Q: The target is an RNA-binding S4 domain-containing protein from Spirochaetota.

Target sequence: MRIDKFLKISLIFKTRSSGDKLIDDNRVFINNKPTKSSSTVKIGDTILIITTDKKTTYQVKQILEKNVSKELAKTMYEIINEESNEF

Starting minibinder: MFKELFKLYEKVIKAENVKEMKRLKRELIILLRMVKKISKNKKRLKLIALIIRFIANNITPDDKEEIDMYKDFIRNIKKKLKREIREEAEAQ

The two are predicted to dock like this:
Amino acid sequence: MRIDKFLKISLIFKTRSSGDKLIDDNRVFINNKPTKSSSTVKIGDTILIITTDKKTTYQVKQILEKNVSKELAKTMYEIINEESNEF
Amino acid sequence: MFKELFKLYEKVIKAENVKEMKRLKRELIILLRMVKKISKNKKRLKLIALIIRFIANNITPDDKEEIDMYKDFIRNIKKKLKREIREEAEAQ
């Protein structure tokens, strides 16, 4: 599944444009590598997202494509690490 | 004979990839030093420095497919730095 679609369906980002902006700003990494919006994820991959305040690592647990409820979206990932950015 | 020549060719290609990745890592370290120098109380520049350091620590030394991704990353960071410097000069 494309990373931009995954981030929207999983509700890690509420809108696709929010995820696309972070990807374009080099704040999203799959398995610690830079990404494009067209980069793909699979079960077992890690997604690192770096915001101004923190960095959060998600692990992909399952991939769901359609009619994903808010509750079901949470099952698509697990947060495995979260750290505050230290400046 | 052909097997040995093919193995030599693969070694040359791998050595070229390693050389290019080392060059990209040096460029990232130079960029990191530049960003730290200008980043005093600017959170946005401090964030860029954090991202550059993360990438520099995670470069895979011989991955051809990732070489182009790191080149694109470096190009994008340079554009962001140019914009930050220009905006700072205009704000005076």
């Amino acid at each position: 599944m494309r990373i931009d679609k995954f981030l929207k369906i999983s509700l890690i980002f509420k809108t696709r444009s929010s995820g696309d902006k972070l990807i374009d700003d080099n704040r999203v990494f799959i398995n610690n590598k830079p990404t494009k919006s067209s980069s793909t994820v699979k079960i077992g991959d890690t997604i690192l997202i770096i915001t101004t305040d923190k960095k959060t690592t998600y692990q992909v647990k399952q991939i769901l494509e359609k009619n994903v409820s808010k509750e079901l979206a949470k099952t698509m990932y697990e947060i495995i690490n979260e750290e505050s950015n230290e400046f | 004979m052909f097997k040995e020549l093919f193995k030599l060719y693969e070694k040359v290609i791998k050595a070229e990839n390693v050389k290019e990745m080392k060059r990209l890592k040096r460029e990232l370290i130079i960029l990191l030093r530049m960003v730290k120098k200008i980043s005093k109380n600017k959170k946005r520049l401090k964030l860029i420095a954090l991202i550059i350091r993360f990438i520099a620590n995670n470069i895979t030394p011989d991955d051809k497919e990732e070489i182009d991704m790191y080149k694109d990353f470096i190009r994008n960071i340079k554009k962001k730095l140019k914009r930050e410097i220009r905006e700072e000069a205009e704000a005076q």

A: All structures and binding effects here come from computation, not measurement.

Q: What happens with the binder edits Phe54 to Val, Asn58 to His and Ile77 to Gln?

A: They bring a large predicted loss, so the starting design remains the incumbent. On its second helix, Phe54 rests against target Phe29, Asn32 and Leu48, while Asn58 meets target Asn32 and makes a backbone hydrogen bond with Lys33. The variant has no reliable placement on the target. Valine may be too small to replace the ring, though the edits cannot be separated.

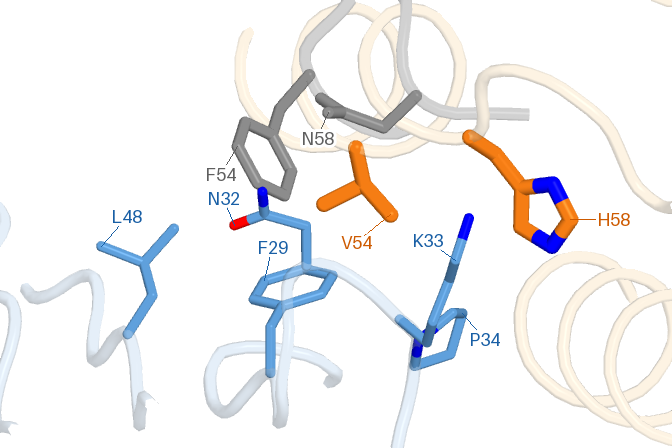
Phe54 to Val and Asn58 to His, overlaid on the earlier pose, with old side chains gray, new ones orange and target residues, including Phe29, Asn32 and Leu48, blue. The close-ups each come from a single predicted structure, whose polar contacts are dashed; the description keeps to bonds found in a majority of the models.

Q: How about Asn57 to Leu, Glu66 to Asp and Met69 to Leu?

A: Predicted binding is greatly improved, and all three edits carry forward. On the binder's third helix, the shorter Asp66 keeps the salt bridge to target Lys33, and Leu69 lies against target Lys36, whereas methionine met Pro34. Binder Asp63 also pairs with that Lys33, and binder Phe73 reaches target Pro34. Position 57 has no stable contact either way. Better charge pairing may contribute, but no edit earns the credit alone.

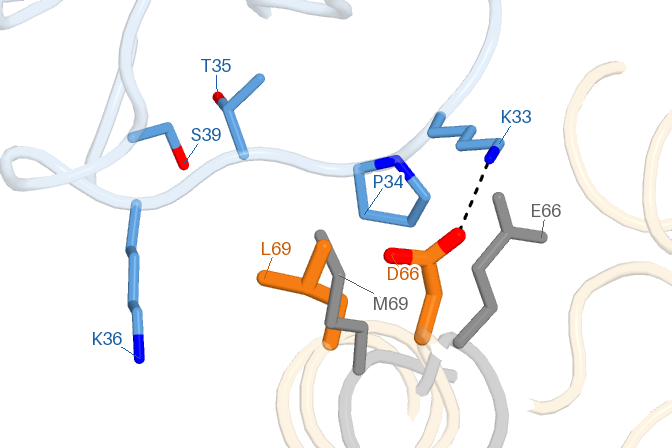
Met69 to Leu and Glu66 to Asp beside target Lys33, Pro34 and Lys36.

Q: And Phe54 to Tyr, Leu69 to Gln and Lys80 to His?

A: This variant is a much poorer predicted binder than the incumbent. Tyr54 keeps the ring's contacts and adds a hydrogen bond to target Asn32, but Gln69 leaves target Lys36 and only grazes Lys33 and Pro34. His80, on the third helix, bonds to the backbone of target Asp24 and lacks lysine's salt bridge to Asp25. Looser packing at 69 may outweigh the added bond.

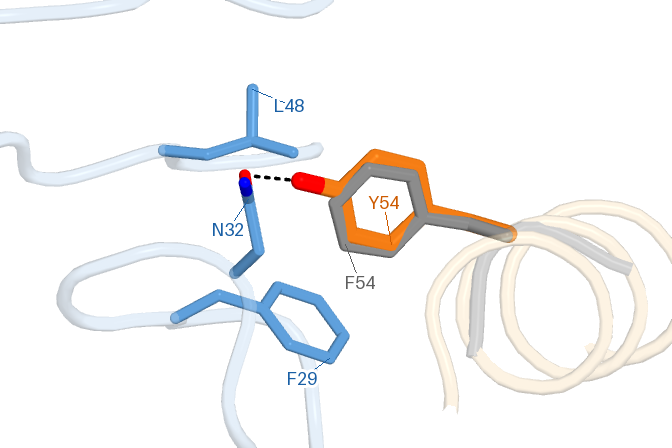
Phe54 to Tyr with target Phe29, Asn32 and Leu48.

Q: What do Lys43 to Tyr, Asp66 to Lys and Phe73 to Tyr do?

A: They are predicted to diminish binding sharply, leaving no dependable pose. In the incumbent, second-helix Lys43 touches target Thr52 and Phe87, and Phe73 touches target Asn26 and Pro34. Reversing the charge at 66 would put a lysine beside target Lys33, plausibly turning attraction into repulsion.

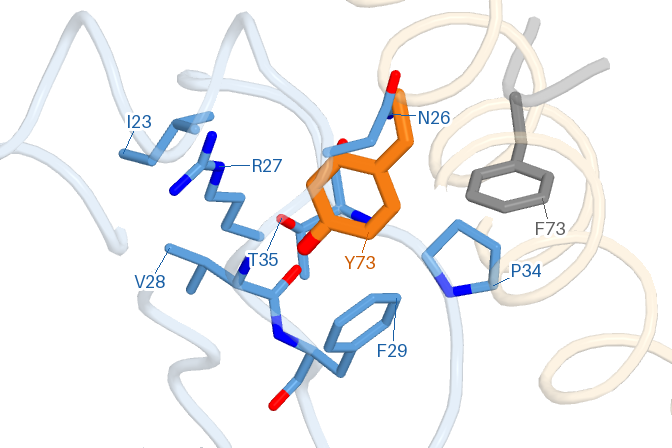
Phe73 to Tyr, overlaid on the earlier pose, near target Asn26 and Pro34.

Q: What about Lys46 to Arg, Ile51 to Thr and Lys80 to Glu?

A: The variant is far inferior by the score, and its position is uncertain. Binder Lys46 normally leans on target Phe87, and Ile51 on target Phe29 and Ile50. Threonine would bring a hydroxyl to that greasy patch, while Glu80 would face the like charge of target Asp25. Either could be costly.

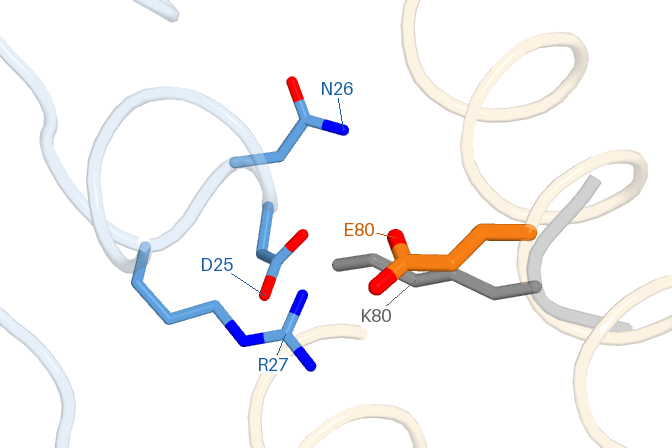
Lys80 to Glu near target Asp25, Asn26 and Arg27.

Q: How does the binder fare with Lys46 to Glu, Leu50 to Ile and Phe73 to Tyr?

A: Predicted binding is greatly reduced, with no trustworthy arrangement of the complex. The incumbent's Lys46 and Leu50 share target Phe87, and Leu50 also meets target Ile50 and Asn85. Altered charge and branching might disturb this patch, or the added hydroxyl at 73 might fit badly near target Asn26.

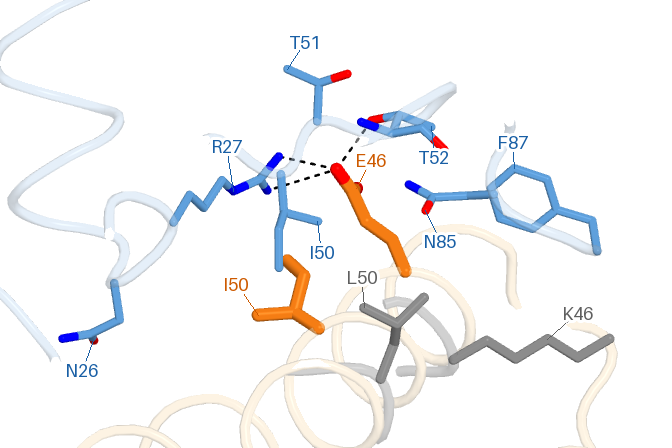
Leu50 to Ile and Lys46 to Glu beside target Ile50, Asn85 and Phe87.

Q: Suppose the edits are Leu5 to Val, Leu47 to Glu and Phe54 to Gln?

A: That gives a large predicted loss. Second-helix Leu47 sits against target Arg27, Thr51 and Phe87; glutamate forms a salt bridge with that arginine and touches Thr52 and Phe87. Gln54 trades target Asn32 for Ile50, which binder Leu50 no longer reaches. Position 5 makes no lasting contact. The bridge apparently cannot repay the loss of hydrophobic side chains.

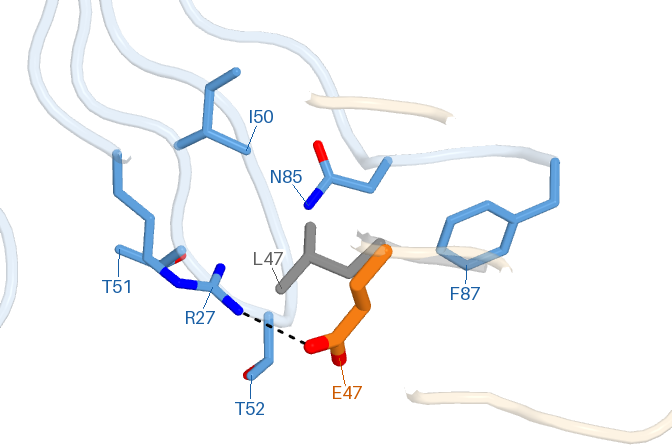
Leu47 to Glu among target Arg27, Thr52 and Phe87.

Q: What comes of Val18 to Ser, Phe54 to Gln and Phe73 to Ala?

A: It is a poorer predicted binder. Gln54 retains target Phe29 and Leu48 but loses Asn32, and Ala73 retains target Pro34 but loses Asn26. Binder Leu50 and Ile55 also slip off target Ile50 and Pro34, respectively. Position 18, in the first helix, has no steady partner, so thinner packing across the interface is a reasonable explanation.

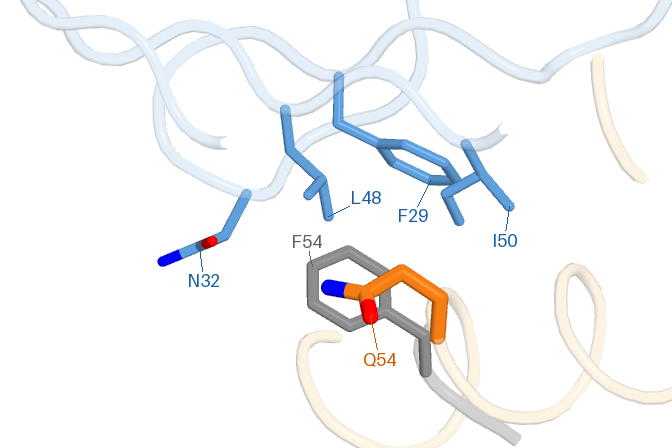
Phe54 to Gln with target Phe29, Asn32, Leu48 and Ile50.

Q: And Lys46 to His, Phe54 to Leu and Leu69 to Pro?

A: By the score this is far inferior, and no clear pose emerges. The edits alter the binder's partners for target Phe87, Phe29 and Lys36. Proline lacks the backbone hydrogen a helix needs and may distort the third helix, while leucine cannot reproduce the flat ring at 54.

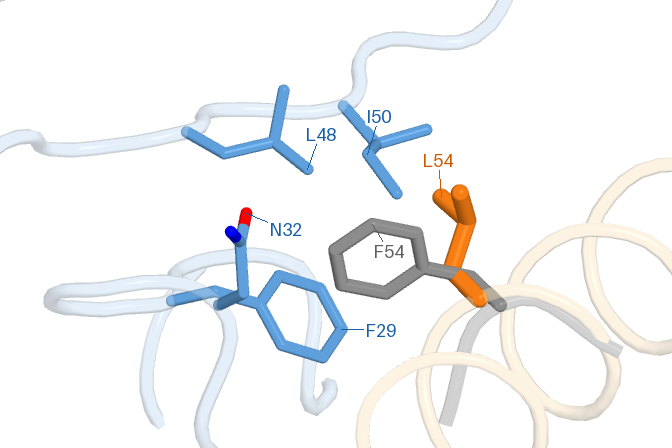
Phe54 to Leu beside target Phe29, Asn32 and Leu48.

Q: What about Ile51 to Val, Phe73 to Ala and Lys80 to Asn?

A: Together they give a predicted gain and make the new incumbent. Val51 meets target Asn26 instead of Phe29 and Ile50. Ala73 stays on target Pro34 and gains a backbone hydrogen bond with Asn26, while Asn80 hydrogen-bonds to target Asp25 without a salt bridge. Binder Lys43 now pairs with target Asp53, although binder Ile55 loses target Pro34 and binder Asp63 loses target Lys33. Smaller side chains may let the helices settle differently around target Asn26.

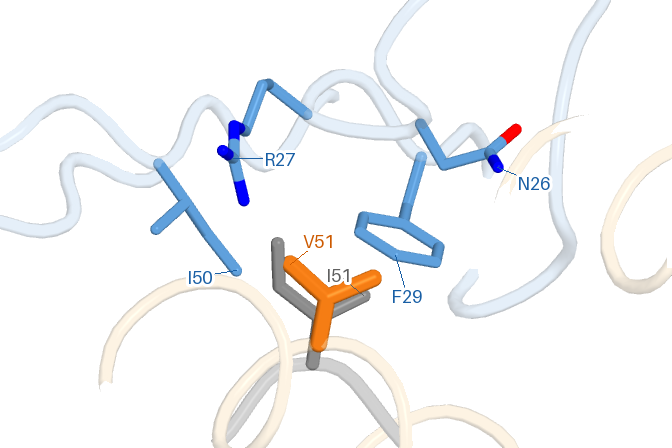
Ile51 to Val near target Asn26, Phe29 and Ile50.

Q: How do Arg33 to Lys, Leu47 to Ile and Tyr70 to Phe compare?

A: Predicted binding is much reduced. Ile47 exchanges target Thr51 for Thr52, Phe70 keeps target Pro34 and adds Lys33, and binder position 33 has no regular contact. Binder Lys43 loses target Asp53 and Phe87, and the hydrogen bond with target Asn26 passes from binder Ala73 to Asn76. These indirect shifts may explain why such conservative edits cost so much.

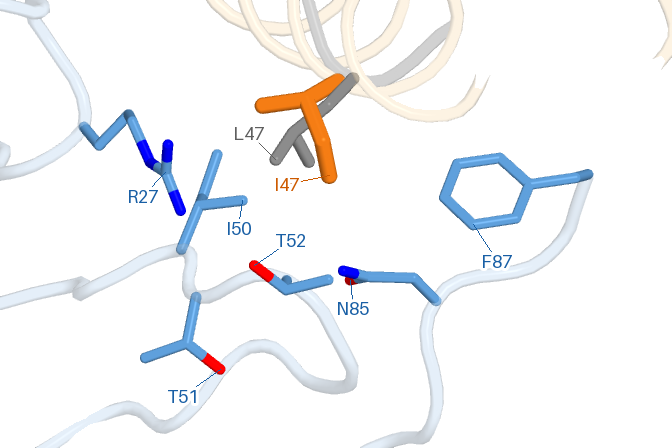
Leu47 to Ile among target Arg27, Thr51, Thr52 and Phe87.

Q: What follows from Lys43 to Leu, Phe54 to Leu and Asn80 to Gln?

A: A large predicted loss follows, and the binder cannot be placed reliably. Leu43 has no charge to pair with target Asp53, Leu54 removes the aromatic partner of target Phe29, and Gln80 lengthens the amide facing target Asp25. Any of these could contribute.

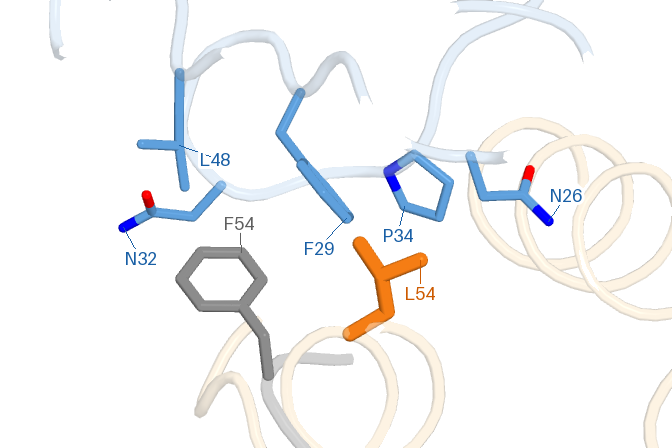
Phe54 to Leu, overlaid on the earlier pose, near target Phe29, Asn32 and Leu48.

Q: And Asn58 to Leu, Ala73 to Ser and Asn76 to Ser?

A: The result is a far poorer predicted binder with an unresolved pose. In the incumbent, Asn58 touches target Asn32, Ala73 meets target Asn26 and Pro34, and Asn76 only brushes target Asp24 and Asn26. Leucine may suit its polar neighbour poorly, and serine may be less comfortable against proline.

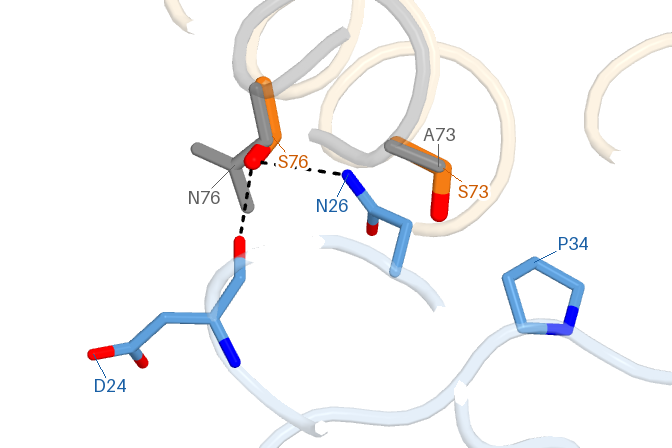
Ala73 to Ser and Asn76 to Ser beside target Asp24, Asn26 and Pro34.

Q: What is the effect of Leu47 to Glu, Tyr70 to Phe and Ile77 to Leu?

A: They are predicted to diminish binding greatly. Glu47 gains a salt bridge to target Arg27 and a hydrogen bond to Thr52, but both it and binder Lys43 lose target Phe87. Phe70 stays on target Pro34, and Leu77 makes fuller contact with target Asn26. Uncovering Phe87 may cost more than the new polar bonds return.

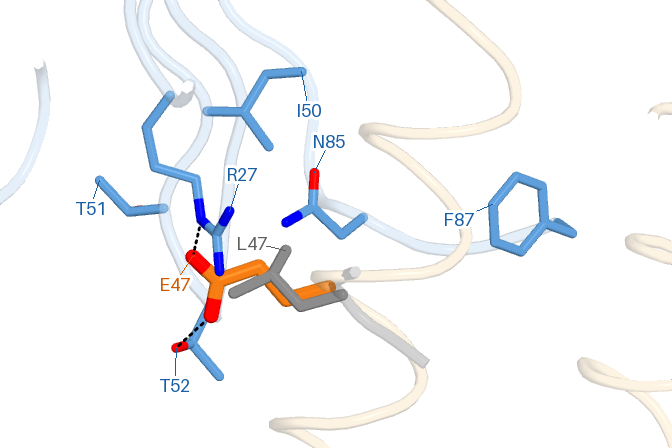
Leu47 to Glu with target Arg27, Thr52 and Phe87.

Q: How about Lys46 to His, Leu47 to Ile and Asp62 to His?

A: This variant is inferior by the score. His46 keeps target Phe87 and adds a hydrogen bond to the backbone of Glu86, while Ile47 again swaps target Thr51 for Thr52. In the binder's loop, His62 gives up aspartate's salt bridge to target Lys33, and binder Leu50 comes off target Phe87. Those losses plausibly outweigh the new bond.

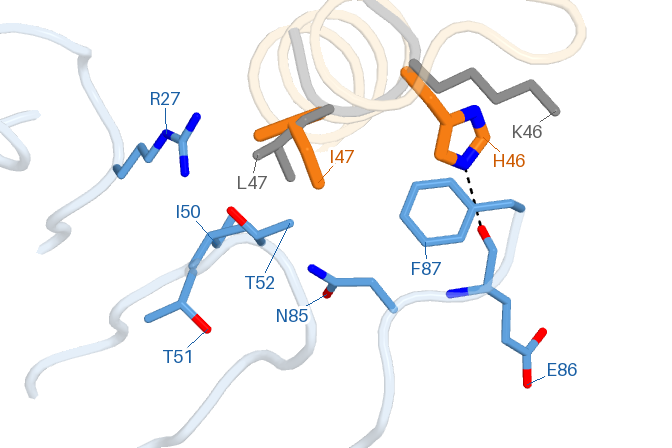
Leu47 to Ile and Lys46 to His near target Arg27, Glu86 and Phe87.

Q: What happens with Lys43 to Glu, Val51 to His and Phe54 to Gln?

A: Predicted binding is sharply reduced, and no convincing pose remains. Glu43 could repel target Asp53, lysine's former partner. Histidine may crowd the space valine fills by target Asn26, and Gln54 would set a polar group against target Phe29 and Leu48.

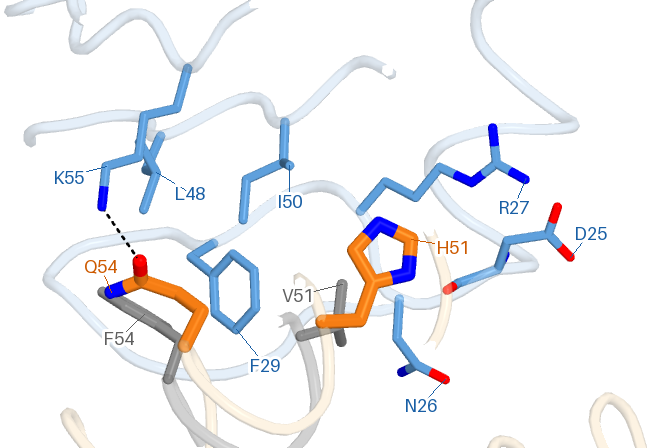
Phe54 to Gln and Val51 to His beside target Asn26, Phe29 and Leu48.

Q: And with Lys46 to Val, Asn58 to Val and Ile77 to Thr?

A: There is a large predicted loss, without a well-defined complex. The incumbent's Lys46 and Asn58 contact target Phe87 and Asn32, respectively, and Ile77 skims target Asn26. The replacements are short and branch near the backbone, which might reduce reach or weaken the helices.

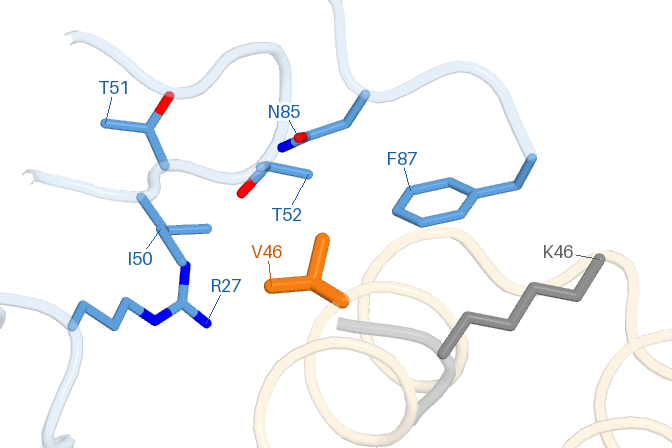
Lys46 to Val near target Thr52, Asn85 and Phe87.

Q: What do Phe54 to Gln, Asn58 to Ala and Asn80 to Lys give?

A: They give a poorer predicted binder. Gln54 touches target Phe29, Leu48 and Ile50 but leaves Asn32, which Ala58 now scarcely reaches. Lys80 replaces the hydrogen bond to target Asp25 with a salt bridge. That seems insufficient to offset the missing ring and looser fit around target Asn32.

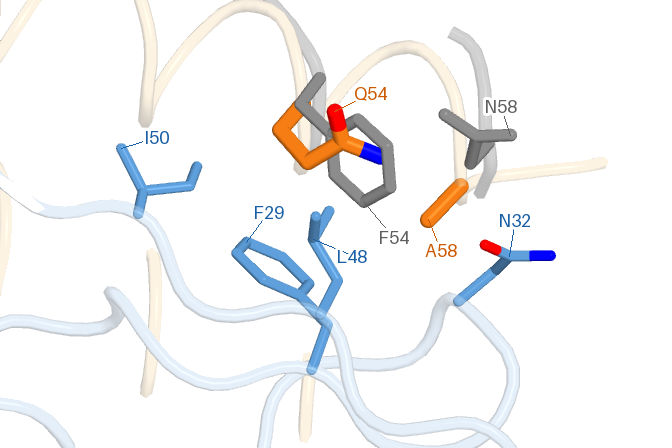
Phe54 to Gln and Asn58 to Ala with target Phe29, Asn32, Leu48 and Ile50.

Q: Which design is best overall?

A: The incumbent carrying Ile51 to Val, Asn57 to Leu, Glu66 to Asp, Met69 to Leu, Phe73 to Ala and Lys80 to Asn. It is a far better predicted binder than the start, with a confidently modelled interface.

Final sequence: MFKELFKLYEKVIKAENVKEMKRLKRELIILLRMVKKISKNKKRLKLIALVIRFIALNITPDDKEDIDLYKDAIRNIKKNLKREIREEAEAQ

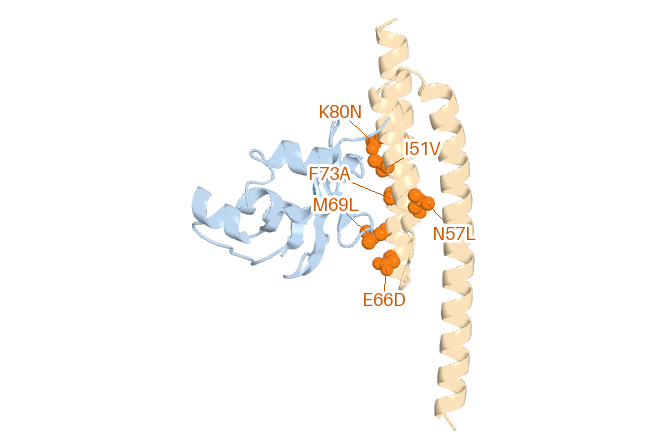
The final complex, with the target pale blue, the binder pale orange and side chains that differ from the start as orange spheres.

Q: What does this target want from a binder?

A: On the binder's second helix, the predictions favor hydrophobic packing: Phe54 against target Phe29 and Leu48, and Leu47 and Leu50, joined by Lys46, around target Phe87. On the third, they favor Leu69 by target Lys36 and Tyr70 by target Pro34, with small Ala73 joining second-helix Val51 near target Asn26.

Around that core they favor complementary polar groups: binder Lys43 for target Asp53, binder Asp62 and Asp66 for target Lys33, binder Asn58 for target Asn32, and binder Asn80 and Arg83 for target Asp25.

Because the edits come in groups, each preference is an inference. Still, every variant that replaces binder Lys43, Lys46, Leu47, Phe54 or Asn58 shows a predicted loss. The predictions favor keeping those residues and avoiding like charges face to face, proline within a helix, and polar bonds gained at the expense of hydrophobic contact.